The target is an NlpC/P60 domain-containing protein from Streptosporangiaceae.

Target sequence: MRVRQPAVVSSGRPEVSRAPSGPSRARSAPTRRSGLPSPGQTAVAAALRQVGRPYVWGGGSSAGPTGGGFDCSGLALHAWSRAGAALTHYTGSQFRQGRRVPFSQLRPGDLVFFGGGTGDPTHVGVYVKNGVMVHAPKTGDIVRTTDFAASTYYRSRYRGAVRPTPRTAAS

Starting minibinder: MLDEDDLFDEFIDFLFEFLMKAMKDAKDFFKRNKKKKKGTTSSDDDSDSDPDFPGYPRRLYLIVDYYFDYYFKNFLDKSKKKK

The predicted pose of the binder on its target:
């Protein structure tokens, strides 16, 4: 039996900036001024609404919690379904379902990824602001906010961020 | 003069401040109850877990949902004041 290993893509690891280089307040393009929140703002609001729901392994759907709660990728899937984007219920797929975003350019709704070493990331959160994400951490926990930019644990596991794109959603 | 992005950011800020306060109040409540009953309970310190989030009331999500609607209505009302 031969162990299959995916080819390691030798792209440079993301540059992890120290805390002072968090996202700055950049002016948005005027076309988003139609009186509606952006897709990312919609997604983050949907995720924050779920704070307090229990972590449920395999939990979450486009319609809301399943089994009363969410896992990490299920929360991200739910949040972006409110913004009109369809994500796969798997963290590794979500890592590829949008544009890569540097840490200094994070916006509300961006997906932030952690863990997995050289493989697929094992954890995902929805970026809120100021280095804070909303996520479903693990069994026995709840959907909650975490200041991942100030956390040694999350900083050391950071894999980068993805902004879901409208390729799979009309908005 | 506030635009839609500034109003939504304000809504998120209010909600975020509420969540931070609710988490702090829940943490203080659990510390008080832990002090009364801690002598027999094993401390479940998971080494791979985020250690900054102790247990919360089962009904926290209902409180969050209520205040989400409250602050979101305020955001909608402000957004509809176009004059």
């Amino acid at each position: 039996m031969r162990v299959r290993q995916p080819a390691v893509v030798s792209s440079g690891r993301p540059e992890v900036s120290r805390a002072p280089s968090g996202p700055s307040r950049a002016r948005s393009a005027p076309t988003r001024r139609s009186g509606l929140p952006s897709p990312g703002q919609t997604a983050v609001a949907a995720a924050l609404r779920q704070v307090g729901r229990p972590y449920v392994w395999g939990g979450g759907s486009s319609a809301g919690p399943t089994g009363g709660g969410f896992d990490c990728s299920g929360l991200a899937l739910h949040a972006w379904s409110r913004a009109g984007a369809a994500l796969t219920h798997y963290t590794g797929s979500q890592f590829r379902q949008g544009r890569r975003v540097p840490f200094s350019q994070l916006r509300p709704g961006d997906l932030v990824f952690f863990g997995g070493g050289t493989g697929d990331p094992t954890h995902v959160g929805v970026y809120v602001k100021n280095g804070v994400m909303v996520h479903a951490p693990k069994t026995g926990d709840i959907v909650r906010t975490t200041d991942f930019a100030a956390s040694t644990y999350y900083r050391s596991r950071y894999r980068g961020a993805v902004r879901p794109t409208p390729r799979t959603a009309a908005s | 003069m506030l635009d839609e992005d500034d109003l939504f950011d304000e809504f998120i800020d209010f909600l975020f401040e509420f969540l931070m306060k609710a988490m702090k109040d829940a943490k203080d409540f659990f510390k008080r109850n832990k002090k009364k009953k801690k002598g027999t309970t094993s401390s479940d310190d998971d080494s791979d877990s985020d250690p900054d989030f102790p247990g919360y009331p089962r009904r926290l999500y209902l409180i969050v949902d209520y205040y989400f609607d409250y602050y979101f209505k305020n955001f909608l009302d402000k957004s509809k004041k176009k004059k």

Every structure and binding effect described here is predicted by computation rather than measured.

Problem. How does Glu4→Leu + Asp13→Glu, in the binder's first helix, affect the starting design?

Solution. The pair is expected to reduce affinity. Originally, Glu4 rests against target Gly35 and Asp13 forms a salt bridge with target Lys129, but the candidate has no reliable bound position. Glu13 keeps the charge while lengthening its reach, and Leu4 removes a charge, so either could be responsible. The starting design remains the parent sequence, the best so far.

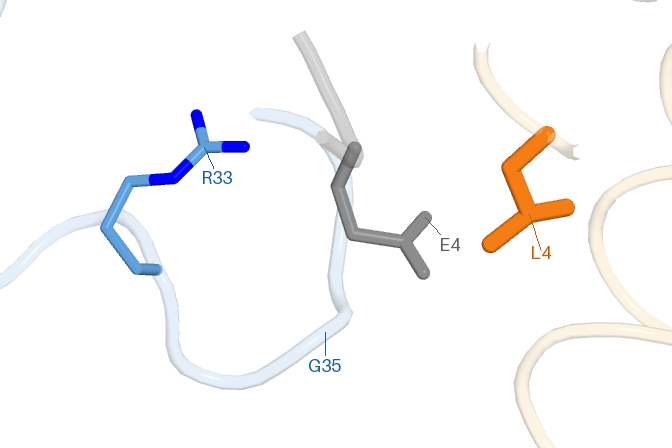
Glu4→Leu near target Arg33 and Gly35, with the old side chain gray, the new one orange and target residues blue. Each close-up shows one of several predicted models, with close polar atoms joined by dashes; the description keeps to bonds found in a majority of the models.

Problem. What follows from Lys82→Leu, at the end of the binder's second helix?

Solution. This is a predicted gain. Neither lysine nor leucine holds a steady contact with the target, though the binder shifts and its Phe16 picks up target Val128. Any benefit is presumably indirect, as the contacts at position 82 do not explain it. Leu82 joins the parent sequence.

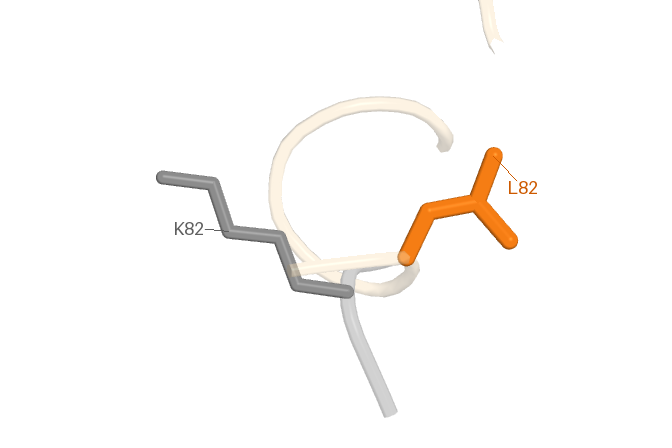
Lys82→Leu, with no target residue near enough to draw.

Problem. The next candidate carries Phe14→Ile + Phe68→Leu, one mutation in each helix. How does it compare?

Solution. A large loss is predicted, and it is set aside. In the parent, Phe14 has no lasting target contact, while Phe68 lies against Ala45 and Arg49 of a target helix. The candidate cannot be placed with confidence. Leucine may cover that surface less well than a broad ring, although Ile14 could also disturb the binder's own fold.

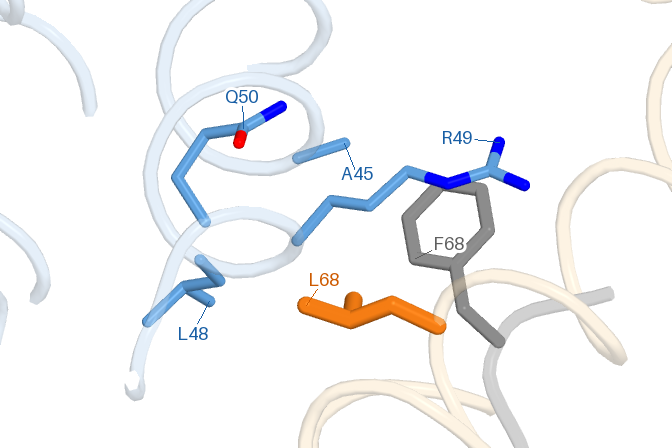
Phe68→Leu beside target Ala45, Leu48, Arg49 and Gln50.

Problem. What is the effect of Phe16→Ser + Met20→Lys + Phe68→Ile?

Solution. Expected affinity falls sharply, and the parent stays. Its Phe16 covers target Val128, Lys129 and Val132, its Met20 touches target Thr145, and its Phe68 meets the target helix. No dependable complex emerges for the candidate. Stripping nonpolar surface from both binder helices is a plausible cause, but the mutations cannot be separated.

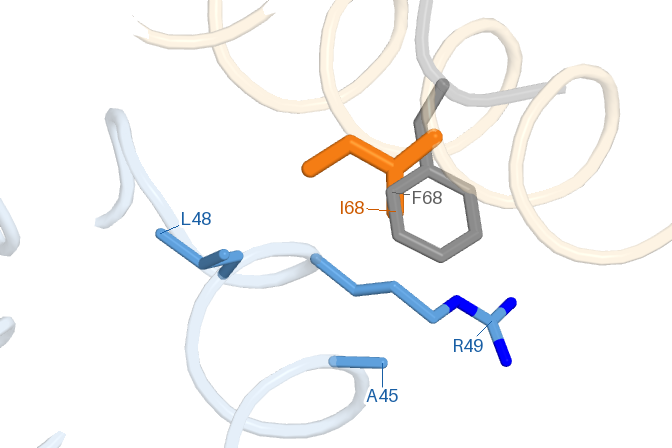
Phe68→Ile beside target Ala45, Leu48 and Arg49.

Problem. How does the binder fare with Asp9→Tyr + Phe14→Trp + Phe16→Ser, all in the first helix?

Solution. The result is a large predicted loss, so none is kept. The parent's Asp9 hydrogen-bonds to target Gln41, and its Phe14 makes no steady contact; the candidate's placement is uncertain. Ser16 recurs from the previous candidate, suggesting that a small polar group suits the target's valines poorly, though the new aromatic rings may contribute.

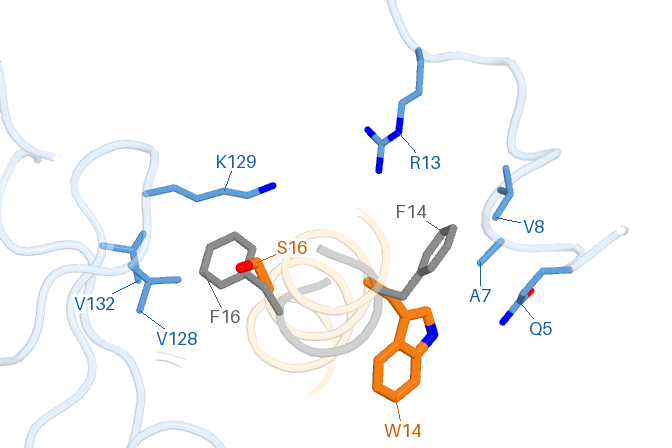
Phe16→Ser and Phe14→Trp, with target residues including Val128, Lys129 and Val132.

Problem. What happens with Met23→Gln + Tyr61→Gln + Ser79→Leu, spread over both helices?

Solution. Together they are expected to enhance affinity. Met23 only packs against target Arg144, whereas Gln23 also reaches Val51 and Thr145 and hydrogen-bonds to the threonine's side chain and backbone. Gln61 trades tyrosine's packing on target Gly52 and Arg53 for a hydrogen bond to Arg53. Leu79 settles onto the target's Gly35, Leu36 and Pro37, where serine had no steady partner.

The binder also shifts: its Phe8 leaves target Pro37 for Val44 and Pro108, and its Asp9 moves from target Gln41 to Lys129. Any of these changes could help, and all three mutations carry forward.

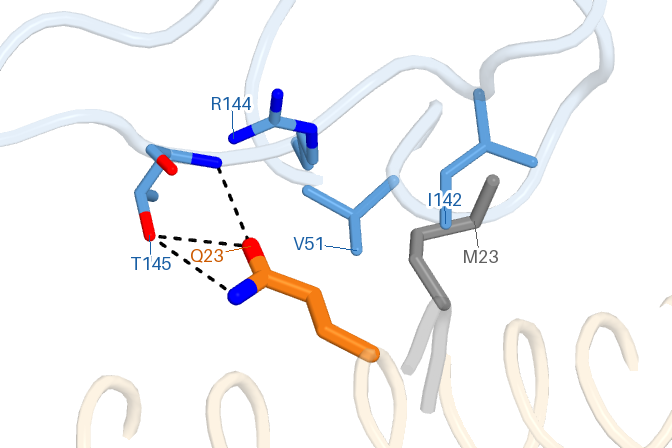
Met23→Gln among target Val51, Ile142, Arg144 and Thr145.

Problem. Does Lys27→Asp + Phe75→Tyr, one mutation per helix, alter the prediction?

Solution. Yes, it brings a predicted gain. Lys27 holds a positive charge near target Arg144, and Asp27 turns that repulsion into a salt bridge. Tyr75 rests on target Pro37 just as phenylalanine does, and binder Asp5 gains a salt bridge to target Arg32. The charge reversal is the likelier explanation, though it is not tested alone. Both mutations enter the parent sequence.

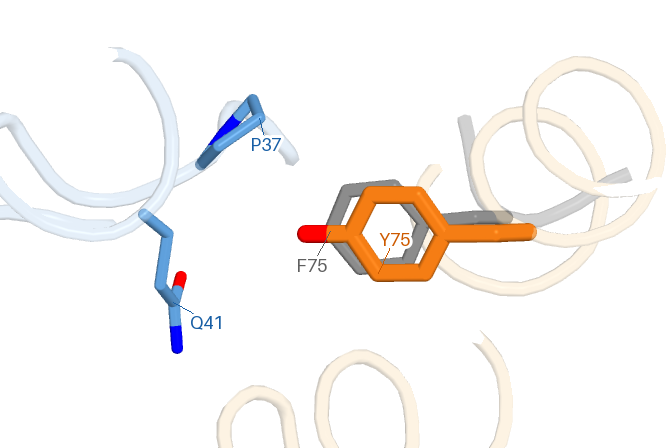
Phe75→Tyr next to target Pro37 and Gln41.

Problem. What does Phe8→His + Leu19→Arg + Phe53→Lys do?

Solution. It is expected to reduce affinity greatly and is dropped. In the parent's first helix, Phe8 sits against target Gln41, Val44 and Pro108, and Leu19 against target Val51; Phe53, in the second, has no steady partner. The candidate finds no convincing binding position. Polar groups probably suit these nonpolar contacts badly, and extra positive charge may be unwelcome on an arginine-rich surface.

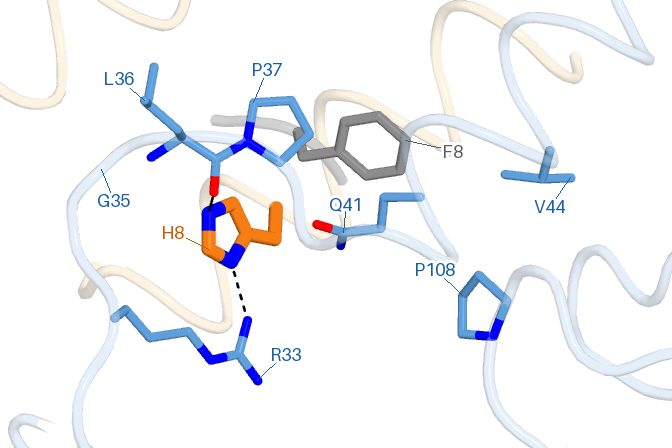
Phe8→His with target residues including Pro37, Gln41, Val44 and Pro108.

Problem. How does Asp9→Val + Leu19→Met + Gln23→Trp, along the first helix, compare with the parent?

Solution. A large predicted loss leaves the parent in place. Valine cannot make Asp9's salt bridge to target Lys129, and bulky tryptophan is unlikely to reproduce Gln23's hydrogen bonding to target Thr145. Methionine is a milder replacement for Leu19 against target Val51. With no trustworthy model of the complex, these explanations remain inferences.

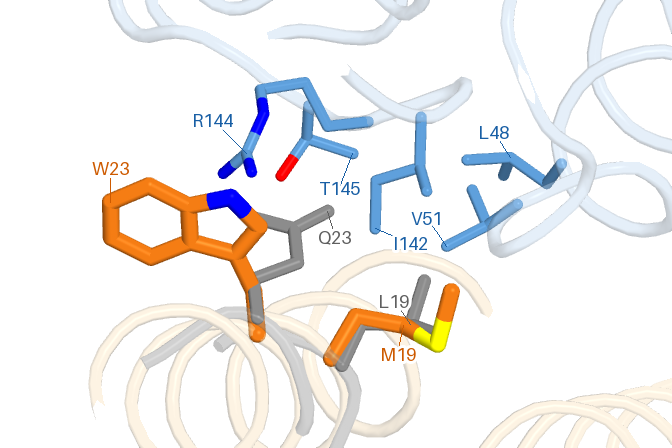
Gln23→Trp and Leu19→Met near target Leu48, Val51, Ile142, Arg144 and Thr145.

Problem. What is expected of Asp9→Ser + Phe16→Leu, in the same helix?

Solution. Predicted affinity is about unchanged, and the parent is retained. Ser9 keeps a hydrogen bond to target Lys129 in place of the salt bridge. Leu16 preserves phenylalanine's contacts with target Val128 and Thr145, exchanging Val132 for Lys129. Binder Glu4 and Asp5 lose their salt bridges to target Arg32. Position 16 apparently does not need a ring.

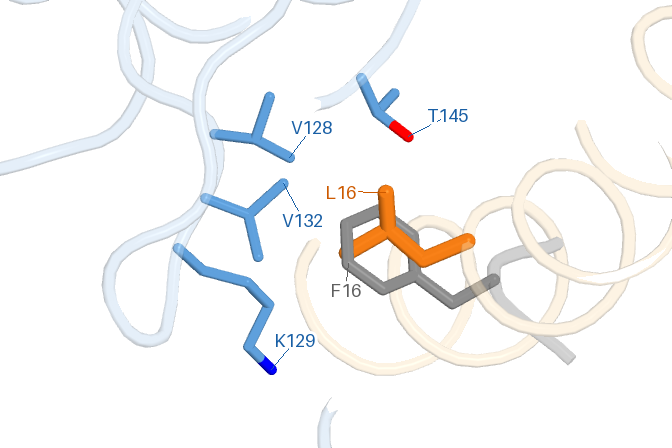
Phe16→Leu against target Val128, Lys129, Val132 and Thr145.

Problem. How does the candidate with Phe8→His + Tyr75→Phe fare?

Solution. Its predicted loss is large, and it goes no further. The parent's Phe8 covers target Gln41, Val44 and Pro108, and its Tyr75 covers target Pro37, but the candidate cannot be reliably positioned. Since earlier parents accommodate Phe75, suspicion falls on His8, whose smaller, more polar ring may fit this patch poorly.

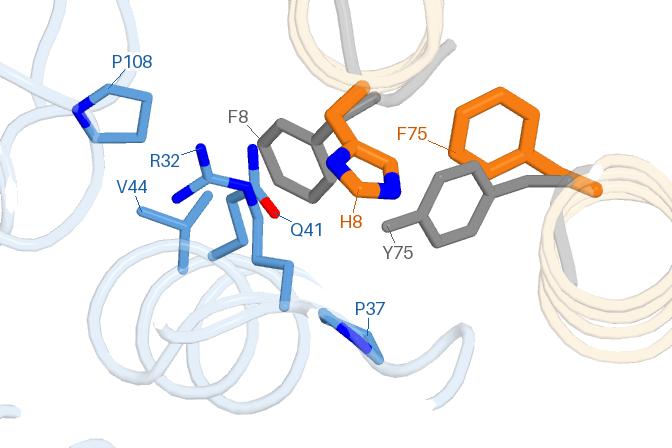
Phe8→His and Tyr75→Phe near target Arg32, Pro37, Gln41, Val44 and Pro108.

Problem. What does Phe72→Leu, in the second helix, do alone?

Solution. It is expected to reduce affinity and is not adopted. Phe72 touches target Ala45, whereas Leu72 has no steady contact. The binder shifts, gaining some packing on target Leu48 and Arg49 but losing its salt bridges to Arg32. The larger ring may help seat the helices.

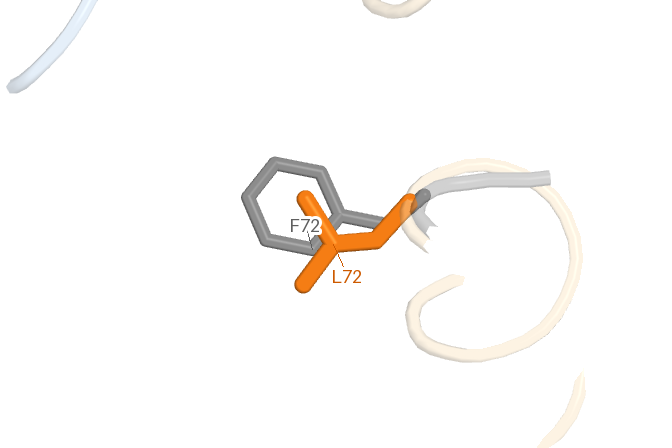
Phe72→Leu, with no target residue within drawing range.

Problem. What comes of Gln23→Glu, in the first helix?

Solution. The prediction is essentially level, so Gln23 stays. Glutamate keeps the packing on target Arg144 and Thr145 and the hydrogen bonds to Thr145, while also touching Val51. No salt bridge to Arg144 appears, and other contacts come and go as the binder shifts. Shape and hydrogen bonding seem to matter more here than charge.

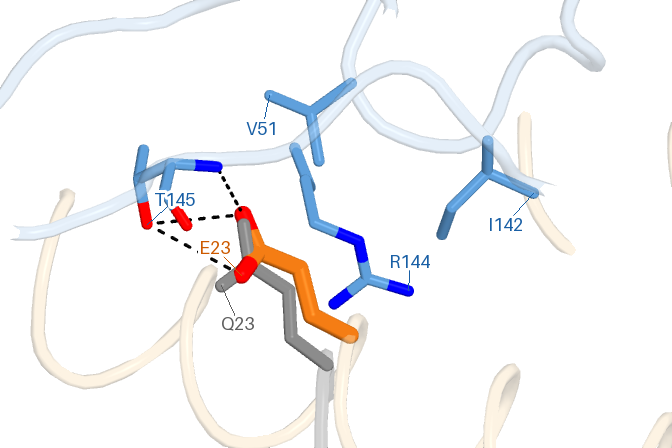
Gln23→Glu among target Val51, Ile142, Arg144 and Thr145.

Problem. What is the outcome of Glu4→Trp + Asp5→Arg + Phe72→Tyr?

Solution. There is no clear predicted change, and the parent stands. Glu4 and Asp5 form salt bridges with target Arg32, and Asp5 also engages target Arg107 and Gln41. In their place, Trp4 leans on target Arg33 and Arg5 only grazes it. Tyr72 loses the contact with target Ala45, while binder Phe8 gains it in a shifted complex. Those salt bridges look replaceable, and losing position 72's contact is not always costly.

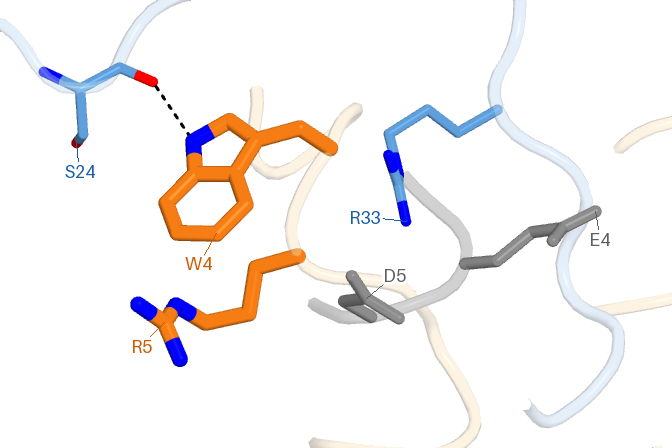
Asp5→Arg and Glu4→Trp near target Ser24 and Arg33.

Problem. How does Glu4→Lys + Phe16→Gln + Phe68→Asn affect the binder?

Solution. Affinity is expected to drop steeply, so the parent is kept. Lysine reverses the charge that pairs with target Arg32. Amides replace the rings covering target Val128, Val132 and Thr145 (Phe16) and Ala45, Leu48 and Arg49 (Phe68). No credible complex results. Because the previous candidate tolerates losing Glu4, the lost nonpolar packing is the stronger suspect.

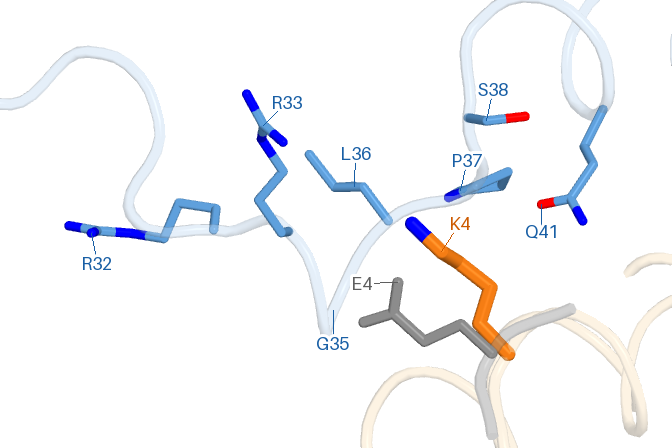
Glu4→Lys beside target residues including Arg32, Arg33 and Gly35.

Problem. What follows from Asp3→Thr + Phe16→Leu, in the opening loop and first helix?

Solution. The pair gives a predicted gain and is kept. Position 3 has no steady target contact before or after. Leu16 again packs against target Val128, Lys129 and Thr145, giving up Val132. As the binder shifts, its Leu19 gains target Leu48 and its Glu4 hydrogen-bonds to the backbone of target Gly35, while some other packing is lost. Leu16 brings no predicted gain alongside Ser9, so neither mutation can take sole credit.

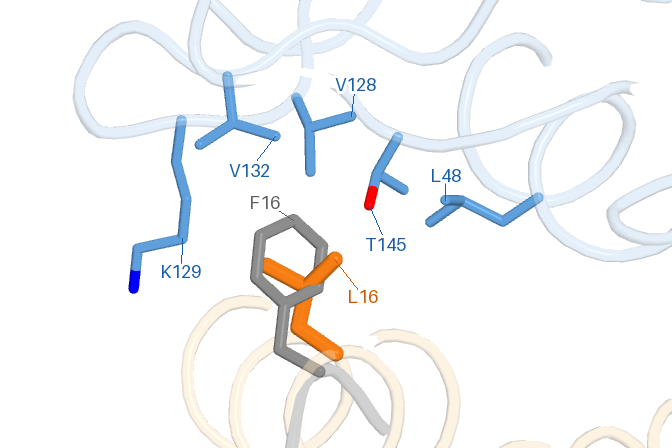
Phe16→Leu with target Leu48, Val128, Lys129, Val132 and Thr145.

That candidate is the best overall, with a confidently modelled interface and a large predicted gain over the start. It carries Asp3→Thr + Phe16→Leu + Met23→Gln + Lys27→Asp + Tyr61→Gln + Phe75→Tyr + Ser79→Leu + Lys82→Leu.

Final minibinder: MLTEDDLFDEFIDFLLEFLMKAQKDADDFFKRNKKKKKGTTSSDDDSDSDPDFPGYPRRLQLIVDYYFDYYFKNYLDKLKKLK

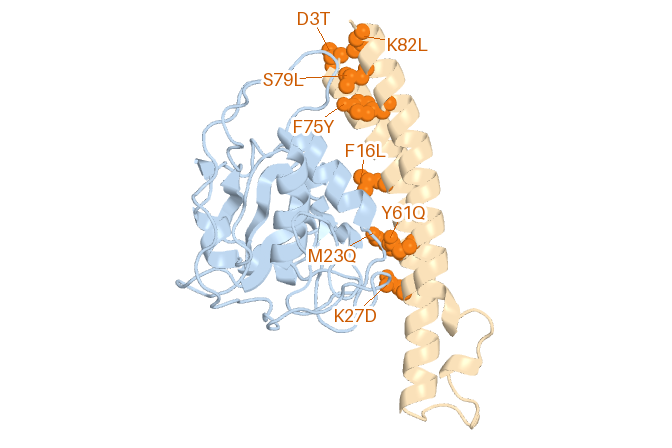
The whole final complex, with the target pale blue, the binder pale orange and the changed side chains as orange spheres.

The predictions favor a nonpolar face laid across the target's helix and neighboring strands. Binder Phe8 covers target Gln41 and Val44, Leu15 and Leu19 meet Leu48, and Phe68 covers Ala45 and Arg49. Binder position 16 accepts leucine or phenylalanine against target Val128 and Thr145, while Tyr75 and Leu79 rest on the target loop around Gly35 and Pro37.

Around that face, they favor acids opposite the target's basic residues: binder Asp9 and Asp13 at Lys129, Asp27 at Arg144, and Asp65 and Asp69 at Arg49. Binder position 23 suits glutamine or glutamate, which can hydrogen-bond to target Thr145.

The changes to avoid are polar residues at binder positions 8, 16 and 19, smaller replacements for Phe68 or Phe72, tryptophan at 23, and a positive charge facing target Arg144. Of these, only Phe72→Leu is tested alone, so the other cautions are inferred from combined mutations.